User: The target is the UrcA family protein from Parvibaculum, and the binder is a nanobody.
Target (possibly one domain of the protein): MRKTMNILAASAFAAGTALSALPAAAAPTPASELSTGDAEELCSRLDEQFQFTMKFKADLPYADKARALHQSGVEKCEGGNPAEGVSDLRQSLKTMYVEPSTL
Starting nanobody: QVQLVETGGGLVQPGGSLRLSCAASGFSISNYSVGWARQVPGKGLEWVSYIFSDGTSLYQDSVKGRFTISRDNAKSTVYLQMNSLKPEDTAVYYCATYRASGLGGGAYESWGQGTQVTVSS
No binding has been measured here: structures and outcomes alike are computed, and numbering simply runs along each chain. The first trial is S33I/Y98F/A100T. What do those residues touch, and what happens?

Reply: S33, in CDR1, hydrogen-bonds to the target's E48. In CDR3, Y98 packs against the target's F52 and K55, while A100 only grazes E48. Together the substitutions are expected to reduce affinity greatly, so the start remains the best design so far. The model settles on no reliable placement, so no new contacts can be read. One plausible factor is that isoleucine cannot hydrogen-bond to E48 through its side chain, but the three changes aren't separated.

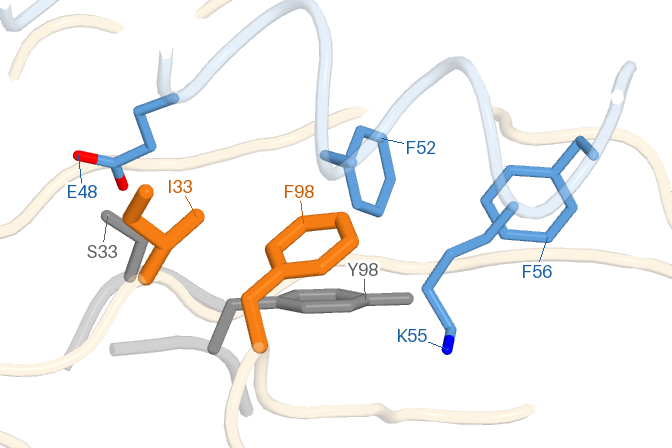
S33I and Y98F near target residues E48, F52, K55 and F56, laid onto the earlier pose, with old side chains gray, new ones orange and the target blue. These views use one predicted model apiece and draw its polar contacts as dashes; the description keeps to bonds found in a majority of the models.

User: Next, F52S alone, in CDR2.

Reply: The binder's F52 lies against the target's R45 and E48. By the score, F52S is far inferior, and it is dropped. The predicted pose is too uncertain to show what S52 touches. Because this substitution stands alone, the loss belongs to it: serine is small and has no aromatic ring, so it probably can't replace the surface phenylalanine offers.

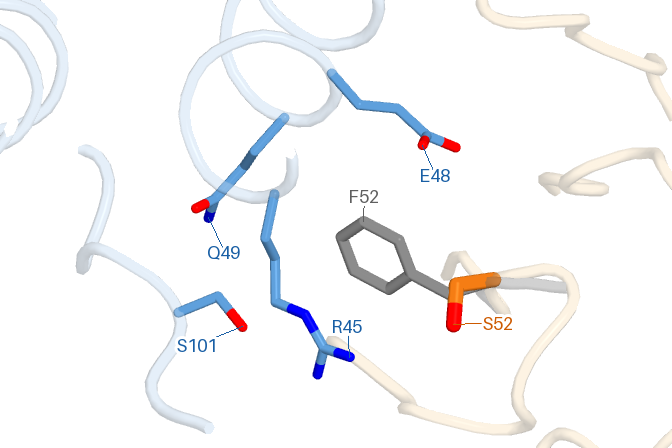
F52S beside target residues R45, E48, Q49 and S101, laid onto the earlier pose.

User: Now L103I, in CDR3. It looks like a minor change.

Reply: The binder's L103 packs among C43, D47, C77 and E78 of the target. L103I is predicted to improve binding, by a plain margin, and is carried forward. I103 keeps all four contacts and adds S44 and V74, while the binder's W47 now packs on the target's T53. The two side chains are equally greasy and similar in size, so the difference is probably one of shape: isoleucine branches closer to the backbone.

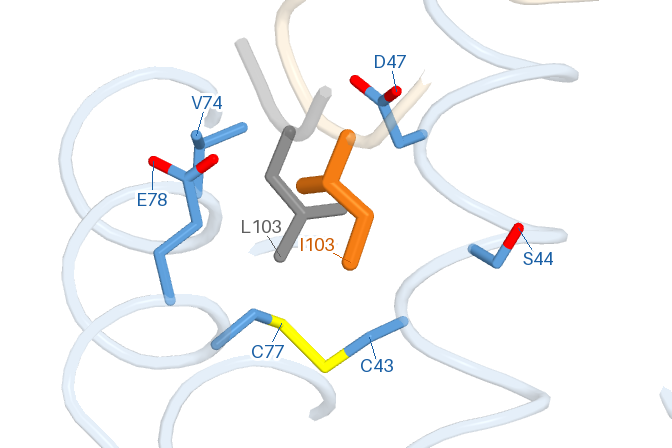
L103I among target residues C43, S44, D47, V74, C77 and E78.

User: On that design, G105Y/A107F puts two aromatic rings into CDR3. What was there before?

Reply: Very little side chain: both G105 and A107 merely skim the target's Q51. The pair comes out level with the best design so far, so it isn't adopted. F107 does pack on E48, Q51 and F52, and Y105 makes only slight contact with Q51 and E78. Meanwhile W47 lets go of T53 and Y98 of E48. The new contacts may simply be offset by the lost ones.

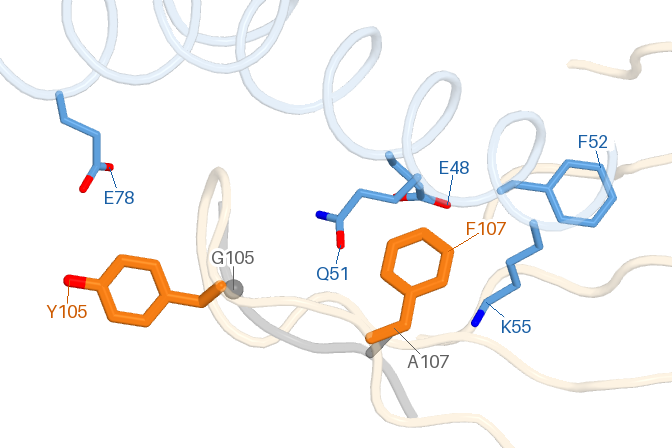
G105Y and A107F near target residues E48, Q51, F52, K55 and E78.

User: What about F52K/Y98M?

Reply: In the best design so far, the binder's F52 packs on R45, E48 and S101, and Y98 on E48, F52 and K55. The trial shows a large predicted loss, and neither substitution is kept. No trustworthy pose emerges for K52 or M98. Both changes remove an aromatic ring, which may be the common fault, though their shares can't be divided.

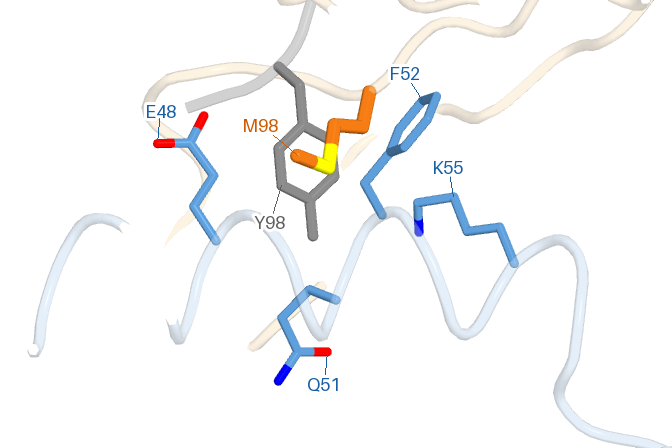
Y98M near target residues E48, Q51, F52 and K55.

User: Then Y50W/I103Y, which swaps one aromatic for another and makes I103 aromatic too.

Reply: Y50, in CDR2, hydrogen-bonds to E48 and packs on E48 and F52 of the target. I103 fills the site lined by C43, S44, D47, V74, C77 and E78. This pair is predicted to impair binding severely, and the best design so far stands. Its contacts can't be modelled with confidence. Both newcomers are bulkier than the residues they replace, so crowding is a reasonable guess.

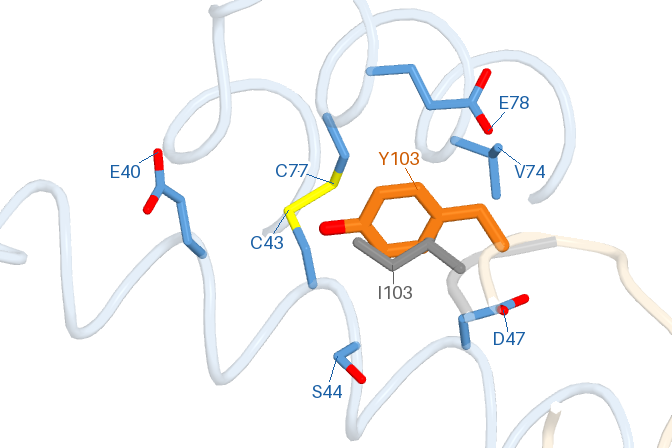
I103Y among target residues C43, S44, D47, V74, C77 and E78.

User: S30K/S33Y changes two serines in CDR1. Do both touch the target?

Reply: Only S33 does, through its hydrogen bond to E48; S30 has no lasting contact. The double substitution is expected to reduce affinity by a wide margin and is set aside. The computed complex is too unsettled to give new contacts. Tyrosine keeps a hydroxyl but is much larger than serine, so lack of room at 33 is one possible cause. K30's part is unknown.

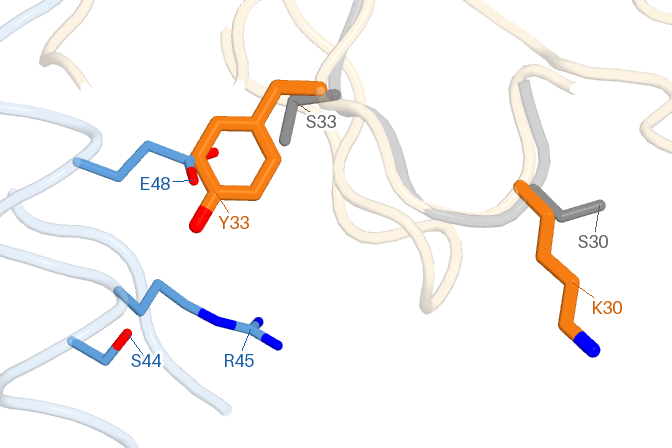
S30K and S33Y near target residues S44, R45 and E48, laid onto the earlier pose.

User: The next trial is S33Y/T56V/I103L, which also returns position 103 to its original leucine.

Reply: S33 hydrogen-bonds to E48, T56 in CDR2 hydrogen-bonds to R45, and I103 sits in its six-residue site on the target. The triple substitution is far inferior by the score, and I103 stays. Again the prediction offers no dependable contacts. Valine lacks the hydroxyl that lets threonine's side chain hydrogen-bond, which may contribute. Leucine at 103 served the starting design, so it is unlikely to explain so large a drop by itself.

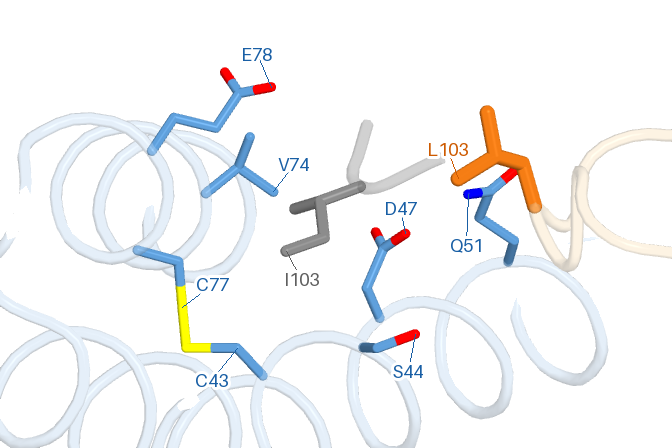
I103L among target residues C43, S44, D47, Q51, V74, C77 and E78, laid onto the earlier pose.

User: Y98F/G106S brings back a substitution from the first trial, with a different partner.

Reply: Y98 packs on the target's E48, F52 and K55, and G106 just brushes Q51. Here there is a large predicted gain, and both substitutions are carried forward. F98 packs on E48, Q51 and F52, S106 still only brushes Q51, and E109 now packs on K55. Perhaps the ring matters at 98 more than the hydroxyl. The pair isn't separated, and the contacts don't fully account for so big a change.

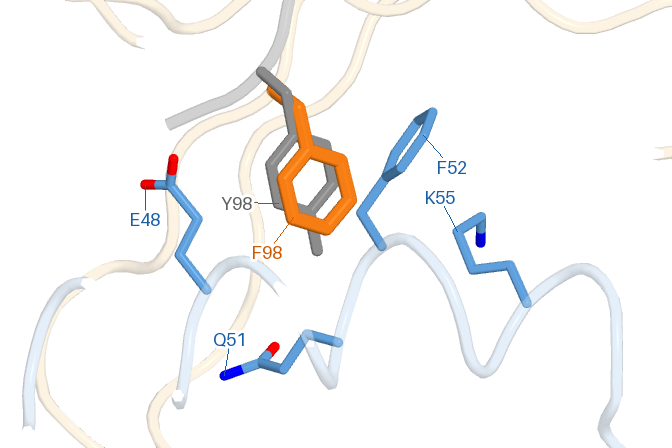
Y98F near target residues E48, Q51, F52 and K55.

User: From there, S53D/A100V. Position 100 has also been changed before.

Reply: S53, in CDR2, has no steady contact with the target, and A100 lightly touches D47, E48 and Q51. The pair is superior by the score, a plain step up, and becomes the best design so far. V100 now packs on E48 and Q51, whereas D53 still makes no steady contact. Valine's larger greasy surface is the likelier source of the gain, but D53 can't be ruled out.

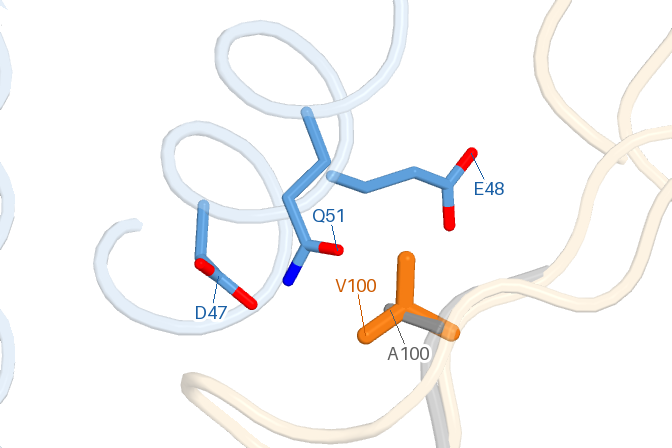
A100V near target residues D47, E48 and Q51.

User: Y50F/D54L/G104Q comes next. What do these three hold?

Reply: Y50 holds E48 by a hydrogen bond and packs on E48 and F52. D54 forms a salt bridge with R45, and G104 hydrogen-bonds to D47 through its backbone. Changing all three brings a severe predicted loss, so none is retained. No firm pose is available. Phenylalanine lacks tyrosine's hydroxyl and leucine lacks aspartate's charge, so two polar links to the target are probably forfeited.

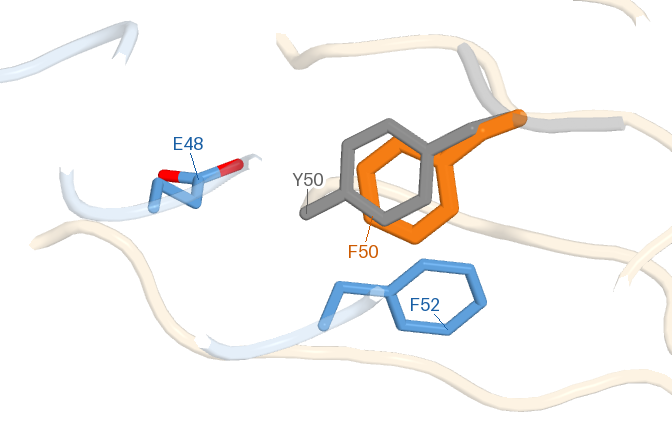
Y50F near target residues E48 and F52, laid onto the earlier pose.

User: Y50F returns in G35D/Y50F. Is G35 at the interface?

Reply: Only at its edge: G35, in CDR1, grazes the target's F52, while Y50 makes its usual contacts with E48 and F52. The pair is predicted to impair binding heavily, leaving the best design so far unchanged. The new contacts can't be resolved. The lost hydroxyl at 50 may matter again, and D35 also brings a negative charge close to an aromatic residue.

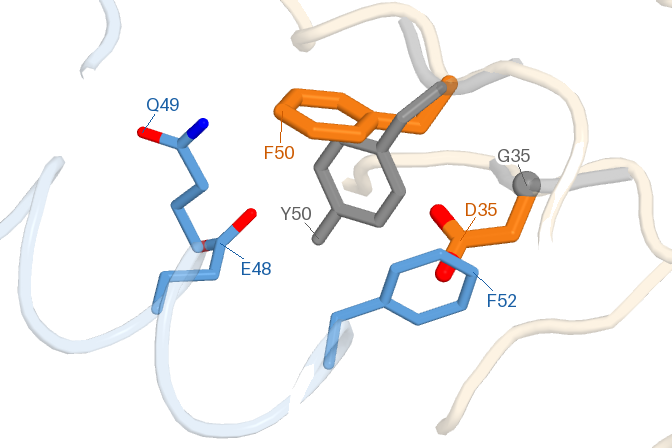
G35D and Y50F near target residues E48, Q49 and F52, laid onto the earlier pose.

User: And Y50F/F52R?

Reply: Y50 contacts E48 and F52, and the binder's F52 packs on R45, E48 and S101. Affinity is expected to fall steeply, and the pair is rejected. The model can't place R52 or F50 securely. Arginine has no aromatic ring and puts a positive charge near R45, which is positive too; that is a likely problem, alongside the missing hydroxyl at 50.

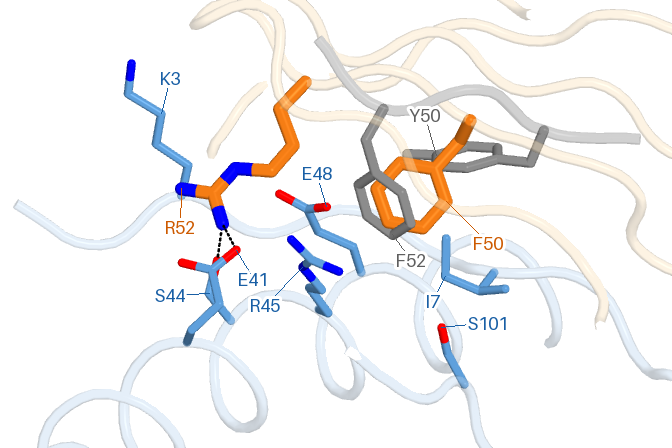
Y50F and F52R near target residues E41, S44, R45, E48 and S101.

User: D54N/A107N/E109D touches three positions at once.

Reply: D54 has its salt bridge with R45, A107 skims Q51, and E109 both packs on K55 and forms a salt bridge with it. The trio is predicted to improve binding, a plain gain, and is carried forward. N54 hydrogen-bonds to R45 and packs on it, N107 hydrogen-bonds to Q51 and K55, and D109 keeps the salt bridge. W47 loses T53, and T56 loses its hydrogen bond to R45. Asparagine at 107 offers polar groups that alanine lacks, which may help, but credit can't be assigned.

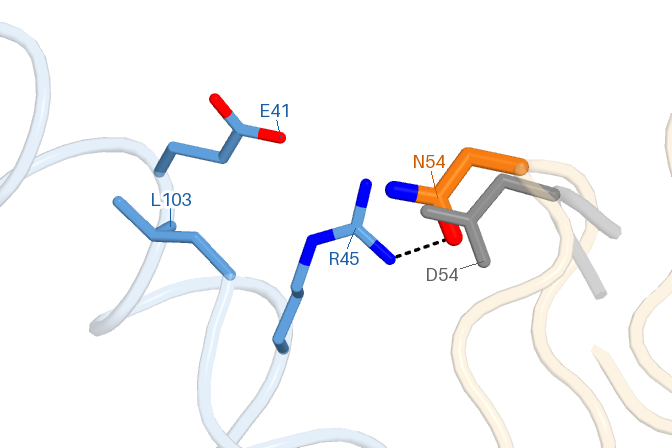
D54N near target residues E41, R45 and L103.

User: Y50R/I103K puts a positive charge at each of two positions.

Reply: Y50 hydrogen-bonds to E48 and packs on E48 and F52, and I103 packs on its six target residues. Despite the acidic residues nearby, the score puts this pair far behind, and it is discarded. Neither new side chain can be placed reliably. Lysine's charge may sit poorly beside V74 and the cysteines, where a greasy side chain had been.

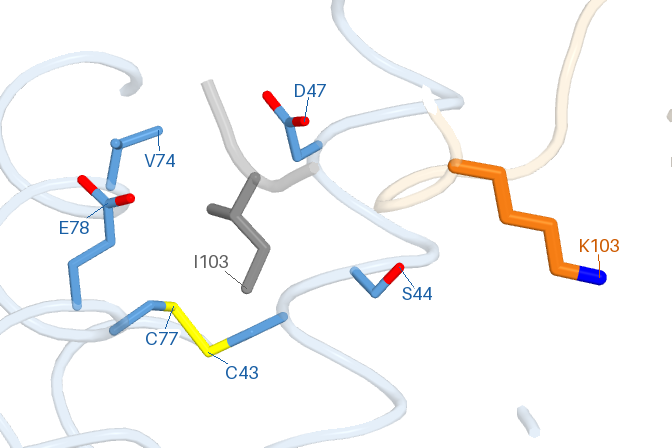
I103K among target residues C43, S44, D47, V74, C77 and E78, laid onto the earlier pose.

User: F52L/D53E keeps position 52 greasy and position 53 acidic.

Reply: The binder's F52 packs on R45, E48 and S101, and D53 barely reaches R45. Even so, a large predicted loss follows, and the best design so far holds. The modelling gives no clear view of the new contacts. Leucine is greasy but not aromatic, so the missing ring is the likelier cause; E53's effect isn't isolated.

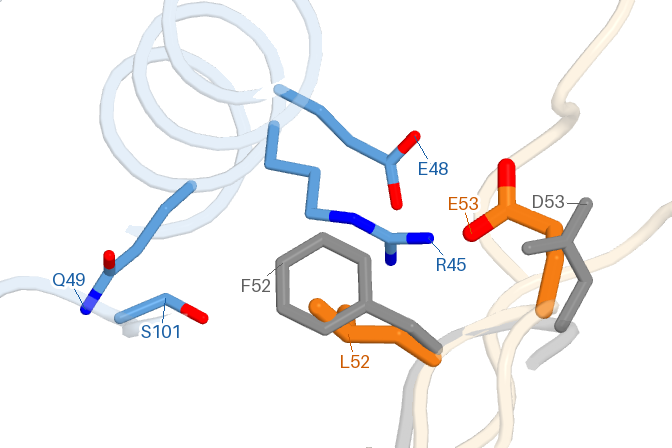
F52L and D53E near target residues R45, E48, Q49 and S101, laid onto the earlier pose.

User: Now T56L/G104Y. Has T56 found a new partner since losing R45?

Reply: Yes: its side chain hydrogen-bonds to the backbone of the target's L103 and packs on that residue. G104 hydrogen-bonds to D47 through its own backbone. The pair is expected to reduce affinity drastically and goes no further. No convincing pose supports any new contacts. Leucine can't make threonine's hydrogen bond, and tyrosine is far bulkier than glycine; either could be to blame.

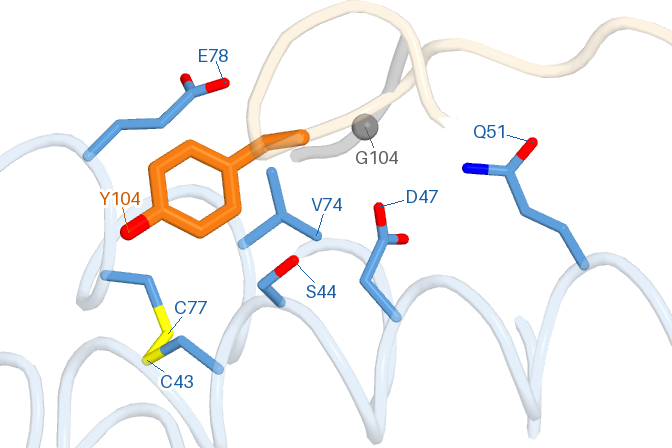
G104Y near target residues C43, S44, D47, Q51, V74, C77 and E78.

User: G105R/D109E changes CDR3 again, with position 109 going back to glutamate.

Reply: G105 makes a backbone hydrogen bond to Q51, and D109 a salt bridge with K55. The score barely moves, so the pair isn't adopted. R105 keeps the backbone bond, and E109 keeps the salt bridge while also packing on K55, though I103 no longer packs on C77. Both acids carry the charge that K55 attracts, which fits the even result.

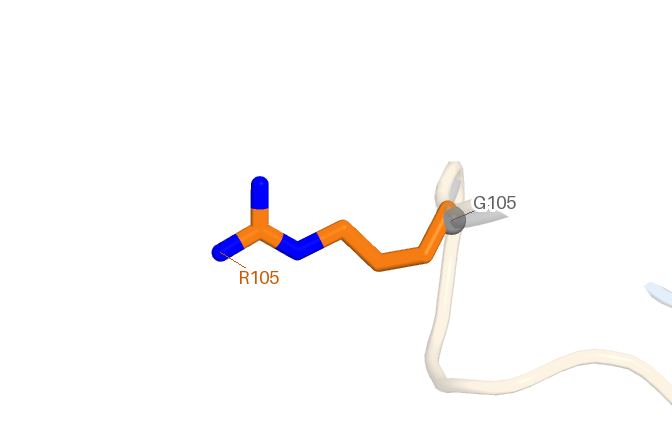
G105R, with no target residue close enough to be drawn.

User: Which design is the overall best, then?

Reply: The one from the D54N/A107N/E109D trial, which also carries L103I, Y98F, G106S, S53D and A100V. It is predicted to bind far better than the start.
Final design: QVQLVETGGGLVQPGGSLRLSCAASGFSISNYSVGWARQVPGKGLEWVSYIFDNGTSLYQDSVKGRFTISRDNAKSTVYLQMNSLKPEDTAVYYCATFRVSGIGGSNYDSWGQGTQVTVSS

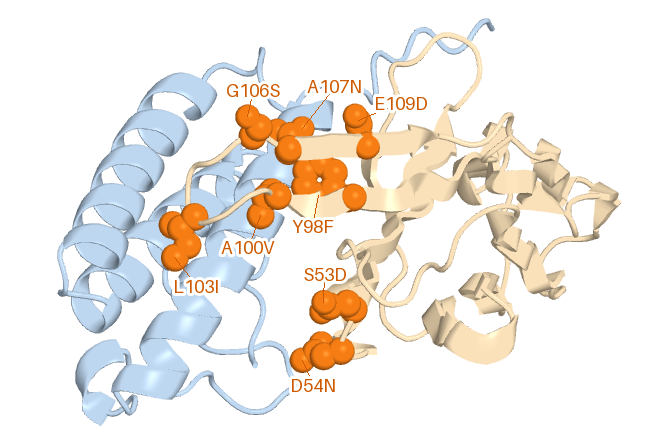
The whole final complex, with the target pale blue, the binder pale orange and the side chains that differ from the start shown as orange spheres.

User: What does this target want from a binder?

Reply: The predictions favor an aromatic anchor in CDR2. Phenylalanine at 52 packs on R45, E48 and S101; serine alone fails there, and leucine, lysine and arginine fail in company. Beside it, they favor tyrosine at 50, which both packs and hydrogen-bonds to E48. Phenylalanine, tryptophan and arginine all accompany large losses, though never alone.

In CDR3, they favor a compact, greasy side chain at 103, in the site formed by C43, S44, D47, V74, C77 and E78. Isoleucine beats leucine in a direct comparison, while tyrosine and lysine appear only in failing pairs. An aromatic at 98 and valine at 100 also look favorable, with less certainty.

Around these, small polar contacts seem worth keeping: serine at 33 for E48, threonine at 56 for the end of the target chain, and aspartate or asparagine at 54 for R45. An acid at 109 suits K55, and asparagine at 107 can reach both K55 and Q51. Glycine at 104 is best left alone, since both trials that replace it fail, whereas 105 seems tolerant.

What to avoid, on these predictions, is losing the ring at 52, adding bulk at 33, or placing a charge at 103. Where substitutions were tried only together, these remain leads to test one at a time.